# Editing a nanobody against a Lachnospiraceae protein

The target was a glycosyl transferase family 1 domain-containing protein from Lachnospiraceae.

Target sequence: MKWYRNLYVSNSIGDKANRIKWKINHNAGTISVYVIAFASNSQNLLDIIPAWELMQKSYPKKQMKIIGLAKGYEDALELVRTIIDETYQHTGDVDVWKYLKEERRRMA

Starting nanobody, numbered sequentially rather than by an antibody scheme: EVQLVESGGGLVQPGGSLTLSCAASGSGLSIYILAWYRQAPGKKRELVAGISPFGSAKYADSVKGRFTISRDNAKNSVYLQMNSLRAEDTAVYYCAVEHILNISLQHWGQGTLVTVSS

Backbone model:
Amino acid sequence: MKWYRNLYVSNSIGDKANRIKWKINHNAGTISVYVIAFASNSQNLLDIIPAWELMQKSYPKKQMKIIGLAKGYEDALELVRTIIDETYQHTGDVDVWKYLKEERRRMA
Amino acid sequence: EVQLVESGGGLVQPGGSLTLSCAASGSGLSIYILAWYRQAPGKKRELVAGISPFGSAKYADSVKGRFTISRDNAKNSVYLQMNSLRAEDTAVYYCAVEHILNISLQHWGQGTLVTVSS
Repeated sequence: MKWYRNLYVSNSIGDKANRIKWKINHNAGTISVYVIAFASNSQNLLDIIPAWELMQKSYPKKQMKIIGLAKGYEDALELVRTIIDETYQHTGDVDVWKYLKEERRRMA
Repeated sequence: EVQLVESGGGLVQPGGSLTLSCAASGSGLSIYILAWYRQAPGKKRELVAGISPFGSAKYADSVKGRFTISRDNAKNSVYLQMNSLRAEDTAVYYCAVEHILNISLQHWGQGTLVTVSS
């Protein structure tokens, strides 16, 4: 499980992002937290996954790449809308992975 | 589940204008990228314009500067303003939506015919 360096974070998470990342990485309980990850297949764009599912021992998180963190599903949808709008504005397409990979190179 | 109904097609003279509308029911549009496609007789269906959830728009080169896509999430509607119409714009125009999480989840309207003829 990997975290995007420039993580999208909802206002409701605010400055608690590092604490919540630690809780998720160590399977500690969190309430109403969702991650936004690159989809596991090429036909999906993004997955919104409740953190409690990631905390299940059987959950397949080995190759997961997390780009967003939100409290509440509605805030998670808002982050997805923001990510898609940025991608469309800059590329004219919905290929989020390509957009964020190129943005990361420019910022590094 | 979203269902889409187009309206506003008709017969118009070259240089004229039309506004196409697409009304959605069953689900809100805020989780969709919205688009207009068209298909002329004997041709492939082609993208005319697309618009993201927050309003970033994309256009086919053949319609840039003449057509404007817009969305009104409160009215669950997407619009296509068509100005300076030409004979080659004659086609059936389709409203389409694509889910922001899963691009294979698409919904299409029934189409509305636009005829540009003198």

Every structure and binding outcome here is a computed prediction, not a measurement.

## Trial 1: I103P

As a result of I103P, in the nanobody's CDR3, predicted affinity increased. The starting design had no reliable placement on the target, whereas this variant settled with P103 against target L45 and V94. Proline restricts the backbone, so it may have held the loop in a shape that suited these hydrophobic residues. The variant became the working design.

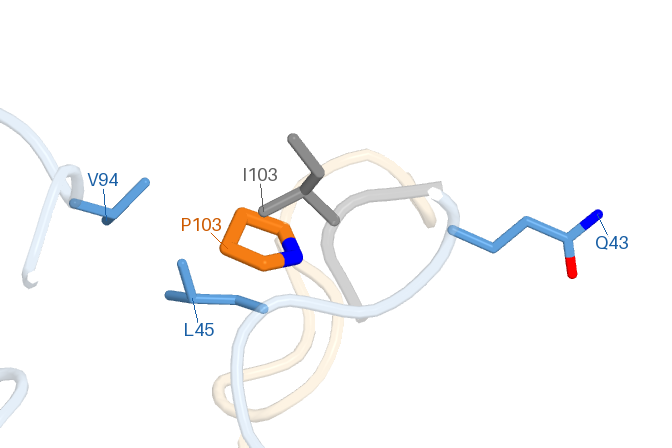
I103P beside target Q43, L45 and V94, with the old side chain in gray, the new one in orange and target residues in blue. Each close-up shows one of several predicted models, with close polar atoms joined by dashes; a bond that most other predictions lack is treated as absent in the text.

## Trial 2: G50D

Once G50D was in CDR2, predicted affinity was much lower. G50 had only grazed target Y88, and with aspartate there the nanobody could no longer be placed with confidence. There may have been too little room, or too little water, for a charged side chain beside the aromatic ring. G50 stayed.

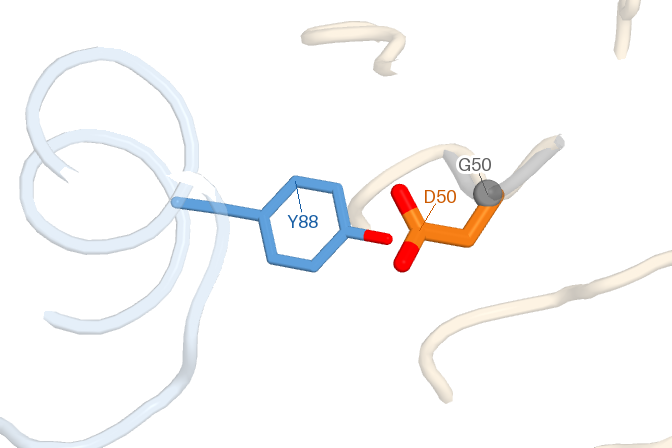
G50D laid onto the working design's pose, near target Y88.

## Trial 3: S30D

After S30D, in CDR1, the modeled affinity was about the same. S30 had hydrogen-bonded to target R81 through both backbone and side chain. Aspartate formed a salt bridge with R81 but also sat near the negative charge of target E74, so attraction and repulsion may have canceled. The working design kept serine.

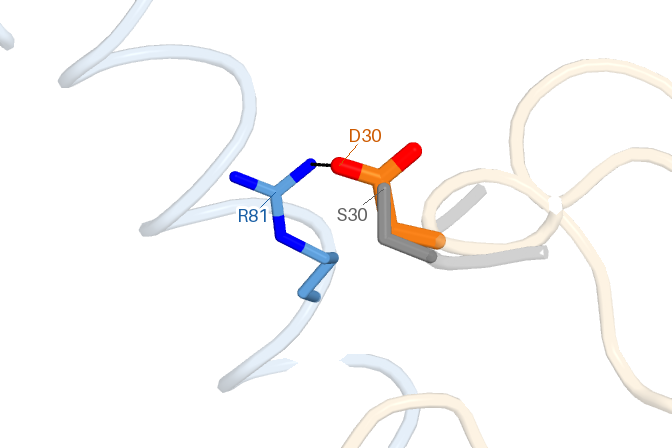
S30D next to target R81.

## Trial 4: I51W/K58Y/N102S

The I51W/K58Y/N102S variant showed a large loss in predicted affinity and had no dependable pose. In CDR2, I51 had brushed target Y88, while K58 had rested on target Y88 and G92 and hydrogen-bonded to the G92 backbone. In CDR3, N102 had lain against target N44. Losing the lysine's bond or adding bulky rings could have hurt, but the trial did not separate the edits. None was kept.

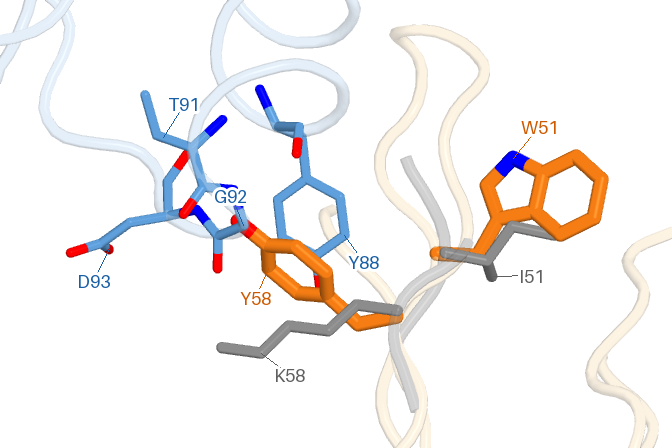
K58Y and I51W laid onto the working design's pose, with target Y88, T91, G92 and D93.

## Trial 5: S52R

As a result of S52R, in CDR2, computed affinity fell sharply. S52 had nestled against D85 and Y88 on the target helix and hydrogen-bonded to D85. Arginine could in principle pair with that aspartate, yet no convincing complex emerged, probably because the long side chain did not fit where serine had. The edit was dropped.

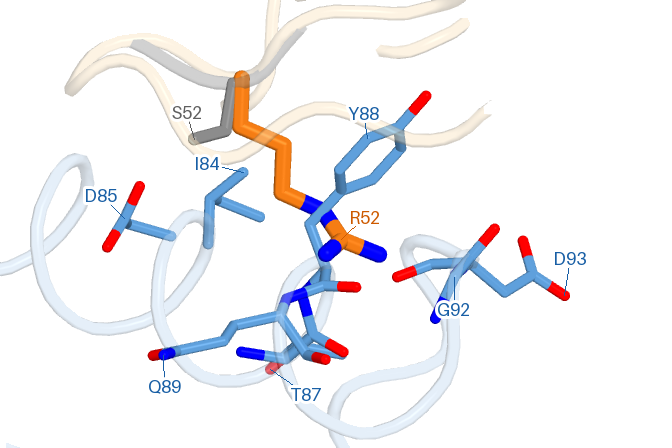
S52R laid onto the working design's pose, among target residues including I84, D85, Y88 and Q89.

## Trial 6: F54L

Once F54L was in CDR2, predicted affinity was much higher. Phenylalanine had stretched across target E78, R81, T82 and D85, and leucine kept all of these except E78. Touching more of the helix was therefore no advantage. A smaller aliphatic side chain may have fitted this polar surface better than a rigid ring. F54L joined the working design.

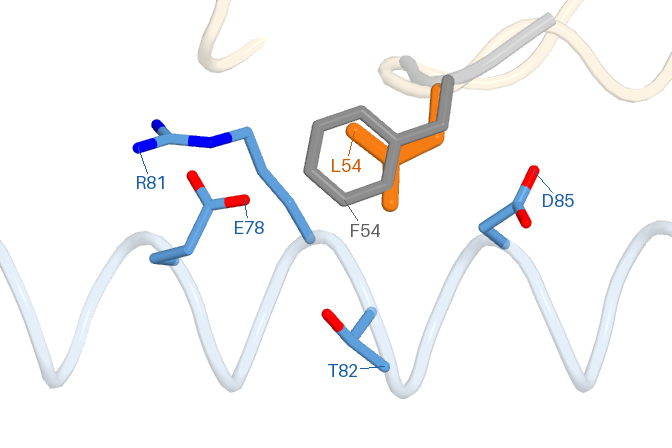
F54L against target E78, R81, T82 and D85.

## Trial 7: G50S/G55Y/S56R

After G50S/G55Y/S56R, all in CDR2, the expected affinity was far lower, and the binding position became uncertain. G50 and G55 had made only glancing contact with target Y88 and D85, respectively. S56 had hydrogen-bonded to D85 and leaned on target Q89. Every edit added bulk, and replacing glycines can strain a loop, but no single one could be blamed. All were discarded.

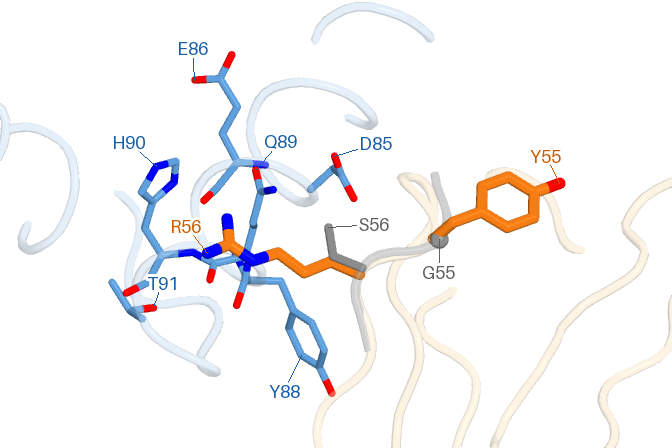
S56R and G55Y laid onto the working design's pose, near target residues including D85, Y88 and Q89.

## Trial 8: I51F

The I51F variant lost predicted affinity. Both isoleucine and phenylalanine only skimmed target Y88 from this CDR2 position, so the contacts did not explain the decline. I51 stayed.

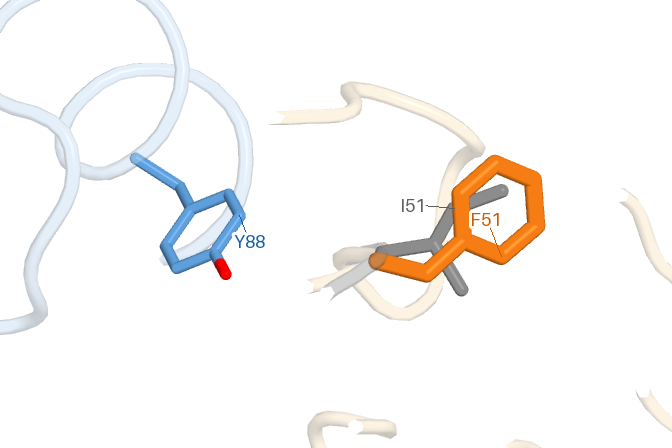
I51F near target Y88.

## Trial 9: S56I

With S56I, predicted affinity roughly held. Serine's backbone and side-chain hydrogen bonds to target D85 gave way to isoleucine packing across target D85, Y88 and Q89. Nearby, the backbones of nanobody L54 and G55 picked up hydrogen bonds to D85, and nanobody P53 reached target I84. These contacts may have compensated for the lost bonds, but the edit was not carried forward.

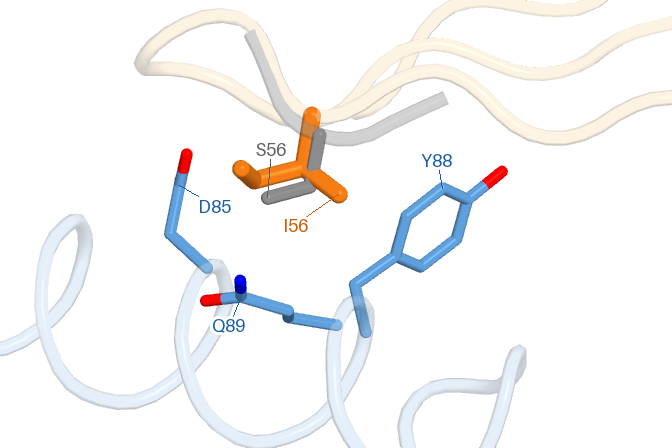
S56I beside target D85, Y88 and Q89.

## Trial 10: I33V/L34A/S52T

Once I33V/L34A/S52T was in the sequence, modeled affinity was higher. In CDR1, I33 had touched target I84, Y88 and V94, while the shorter valine touched only Y88. Position 34 had no lasting target contact before or after. In CDR2, T52 preserved serine's hydrogen bond to target D85 and its packing against D85 and Y88, and nanobody S56 gained a hydrogen bond to target Q89.

The loops may have seated more comfortably on the helix, though the gain could not be assigned to any one edit. All three entered the working design.

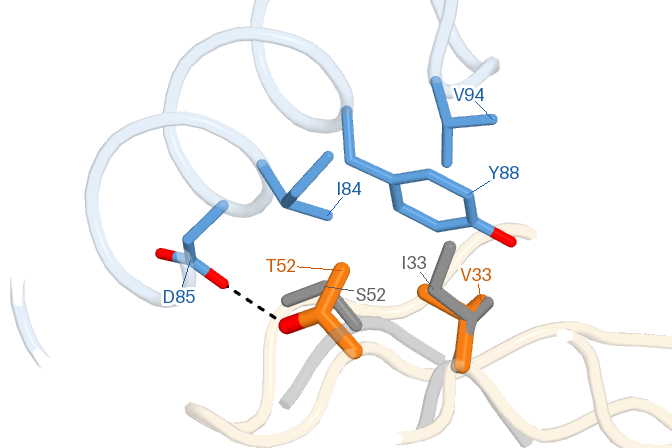
S52T and I33V with target I84, D85, Y88 and V94.

## Trial 11: S56E

After S56E, the predicted affinity was much lower. Glutamate kept the backbone hydrogen bond to target D85 and lay against target Y88 and Q89, but lost serine's side-chain bonds and brought a negative charge close to D85. Isoleucine had been tolerated without those bonds in an earlier working design, which made repulsion the likelier cause. S56 stayed.

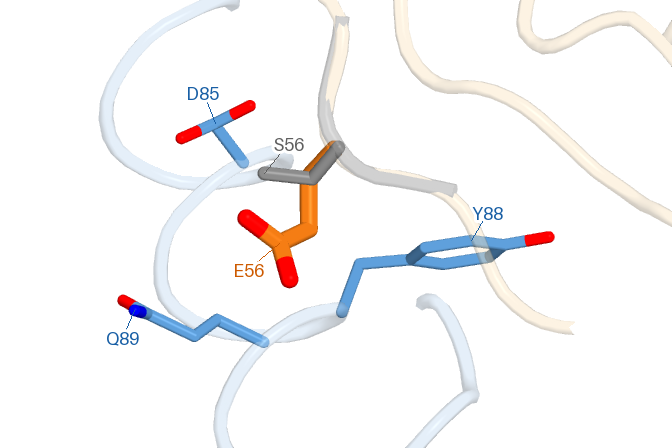
S56E beside target D85, Y88 and Q89.

## Trial 12: S56T

The S56T variant came out about level in predicted affinity. Threonine's hydroxyl maintained the hydrogen bonds to target D85 and Q89, and its packing extended from Q89 to Y88. The backbone bond to D85 disappeared, as did the contact between nanobody L54 and target T82. It looked like an even trade, and the working design retained serine.

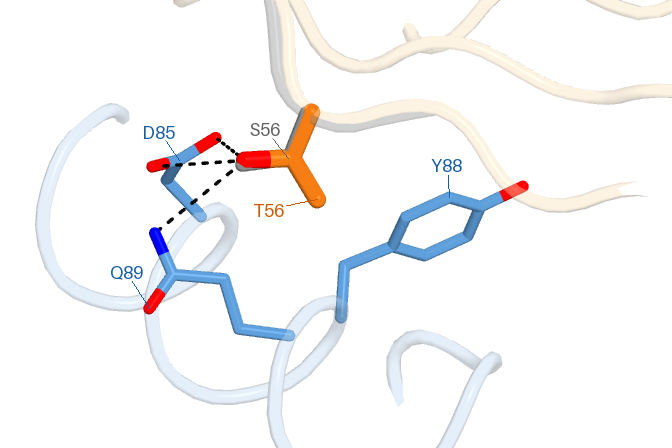
S56T beside target D85, Y88 and Q89.

## Trial 13: L54F

As a result of L54F, computed affinity dropped steeply. The restored phenylalanine again reached target E78 in addition to R81, T82 and D85. This mirrored trial 6 and suggested that the ring still fitted the helix poorly after the edits at nanobody positions 33, 34 and 52. Leucine remained.

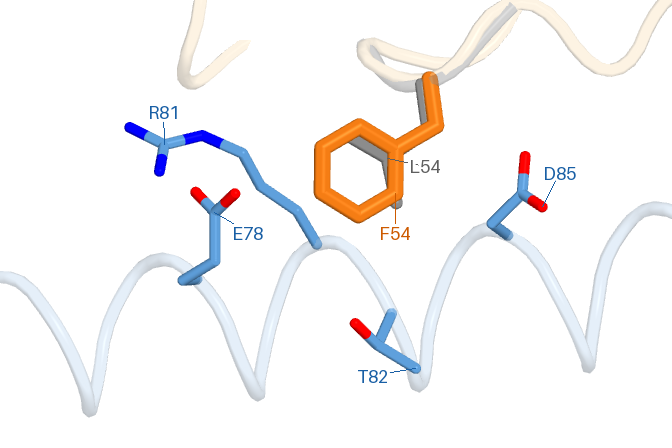
L54F against target E78, R81, T82 and D85.

## Trial 14: P53M

Once P53M was in CDR2, expected affinity was lower. Proline had rested on target R81, and methionine reached target I84 as well. However, nanobody L54 lost its packing against R81 and T82, and S104 in CDR3 lost its hydrogen bond to the backbone of target Q43. Proline's rigidity may have helped position the rest of the interface. The edit was set aside.

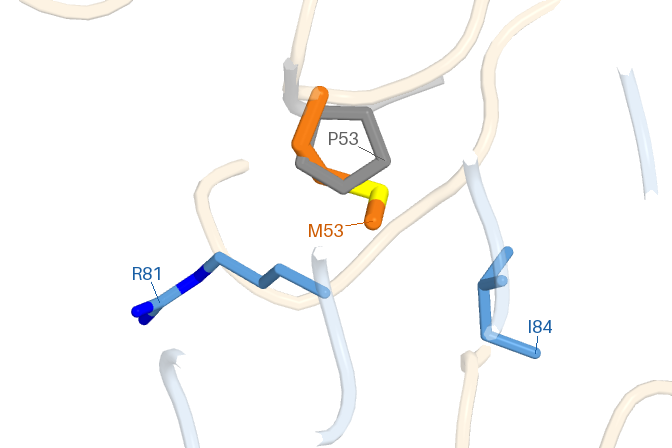
P53M next to target R81 and I84.

## Trial 15: I31E/S56L/P103W

After I31E/S56L/P103W, the modeled affinity was far lower. In CDR1, E31 still touched target L77, but put a charge where isoleucine had offered a hydrophobic partner. L56 exchanged serine's hydrogen bonds for packing against target D85, Y88 and Q89. W103 stayed on target L45, traded target V94 for D95, and formed a backbone-to-backbone hydrogen bond with target Q43.

The effects spread through the nanobody. K58 shifted its hydrogen bond from the backbone of target G92 to that of Q89, against which it now also packed, and I100 reached target R81. T52 lost its packing with target D85, and L54 with target T82. Any of the edits could have driven the loss, and none was kept.

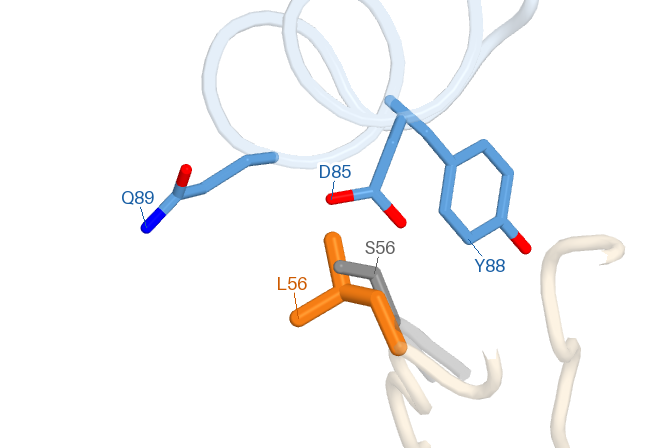
S56L beside target D85, Y88 and Q89.

## Trial 16: L54G/S56T/N102Q

The L54G/S56T/N102Q variant gave a loss in predicted affinity. Where L54 had covered target R81, T82 and D85, glycine scarcely reached D85. T56 kept a side-chain hydrogen bond to D85 and lay against target Y88 and Q89, but lacked serine's other bonds. Q102 retained asparagine's hydrogen bond and packing with target N44 while losing the bond to the backbone of target Q43.

S56T alone had been neutral, so the missing leucine was a plausible cause, although it was not tested in isolation. The working design was unchanged.

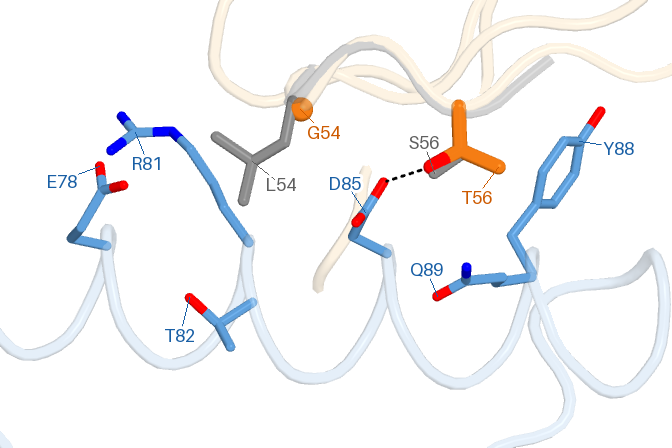
S56T and L54G along target residues including R81, T82, D85, Y88 and Q89.

## Trial 17: N102S

With N102S, predicted affinity held about steady. Serine still packed against and hydrogen-bonded to target N44, but gave up the bond to the backbone of target Q43, which thus appeared dispensable. This also suggested that the CDR2 edits had caused the loss in trial 4, albeit in a different working design. N102 stayed.

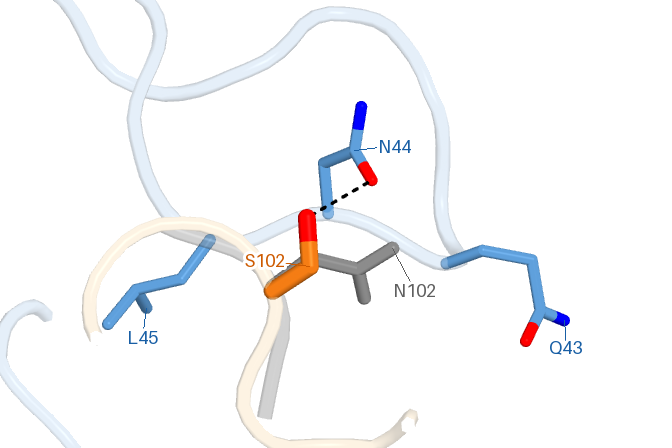
N102S near target Q43, N44 and L45.

## What the predictions favor

The best design was the variant from trial 10, carrying I33V/L34A/S52T/F54L/I103P. It had a confidently modeled interface and much higher predicted affinity than the start.

Its sequence: EVQLVESGGGLVQPGGSLTLSCAASGSGLSIYVAAWYRQAPGKKRELVAGITPLGSAKYADSVKGRFTISRDNAKNSVYLQMNSLRAEDTAVYYCAVEHILNPSLQHWGQGTLVTVSS

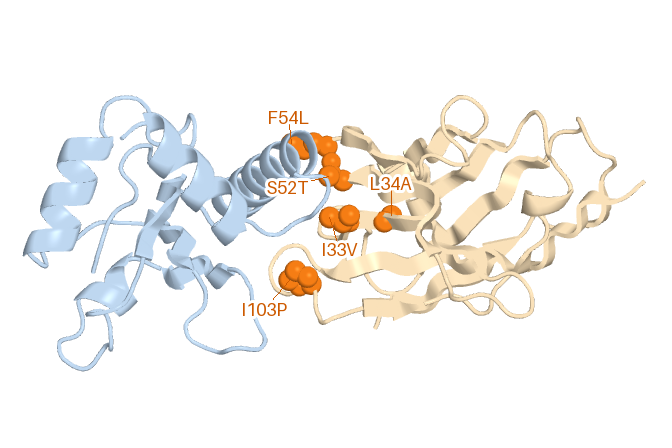
The whole complex, with the target in pale blue, the nanobody in pale orange and side chains that differ from the start as orange spheres.

Along the target helix, the predictions favored a compact CDR2 centered on target D85. Nanobody position 52 suited a small hydroxyl side chain, 53 suited proline, and 54 strongly preferred leucine to phenylalanine. Position 56 accepted serine, threonine or isoleucine. Around this core, nanobody S30 hydrogen-bonded to target R81, I31 covered target L77, and V33 and K58 met target Y88, with the lysine also bonding to the backbone of target G92.

In CDR3, the favored design paired hydrophobic packing with backbone hydrogen bonds. Proline at 103, against target L45 and V94, outperformed isoleucine, and either asparagine or serine at 102 could engage target N44. Nanobody I100 lay on target V80 and I84, while L101 packed against target L46, I48 and V80 and paired its backbone with target L45 and L46. Neither I100 nor L101 was varied, so their importance was inferred from structure alone.

The predictions argued against a negative charge at nanobody positions 50 or 56, an aromatic ring at 51 or 54, arginine at 52 and methionine at 53. Across these variants, modest side chains that preserved their neighbors' contacts generally fared better than larger ones that reached farther.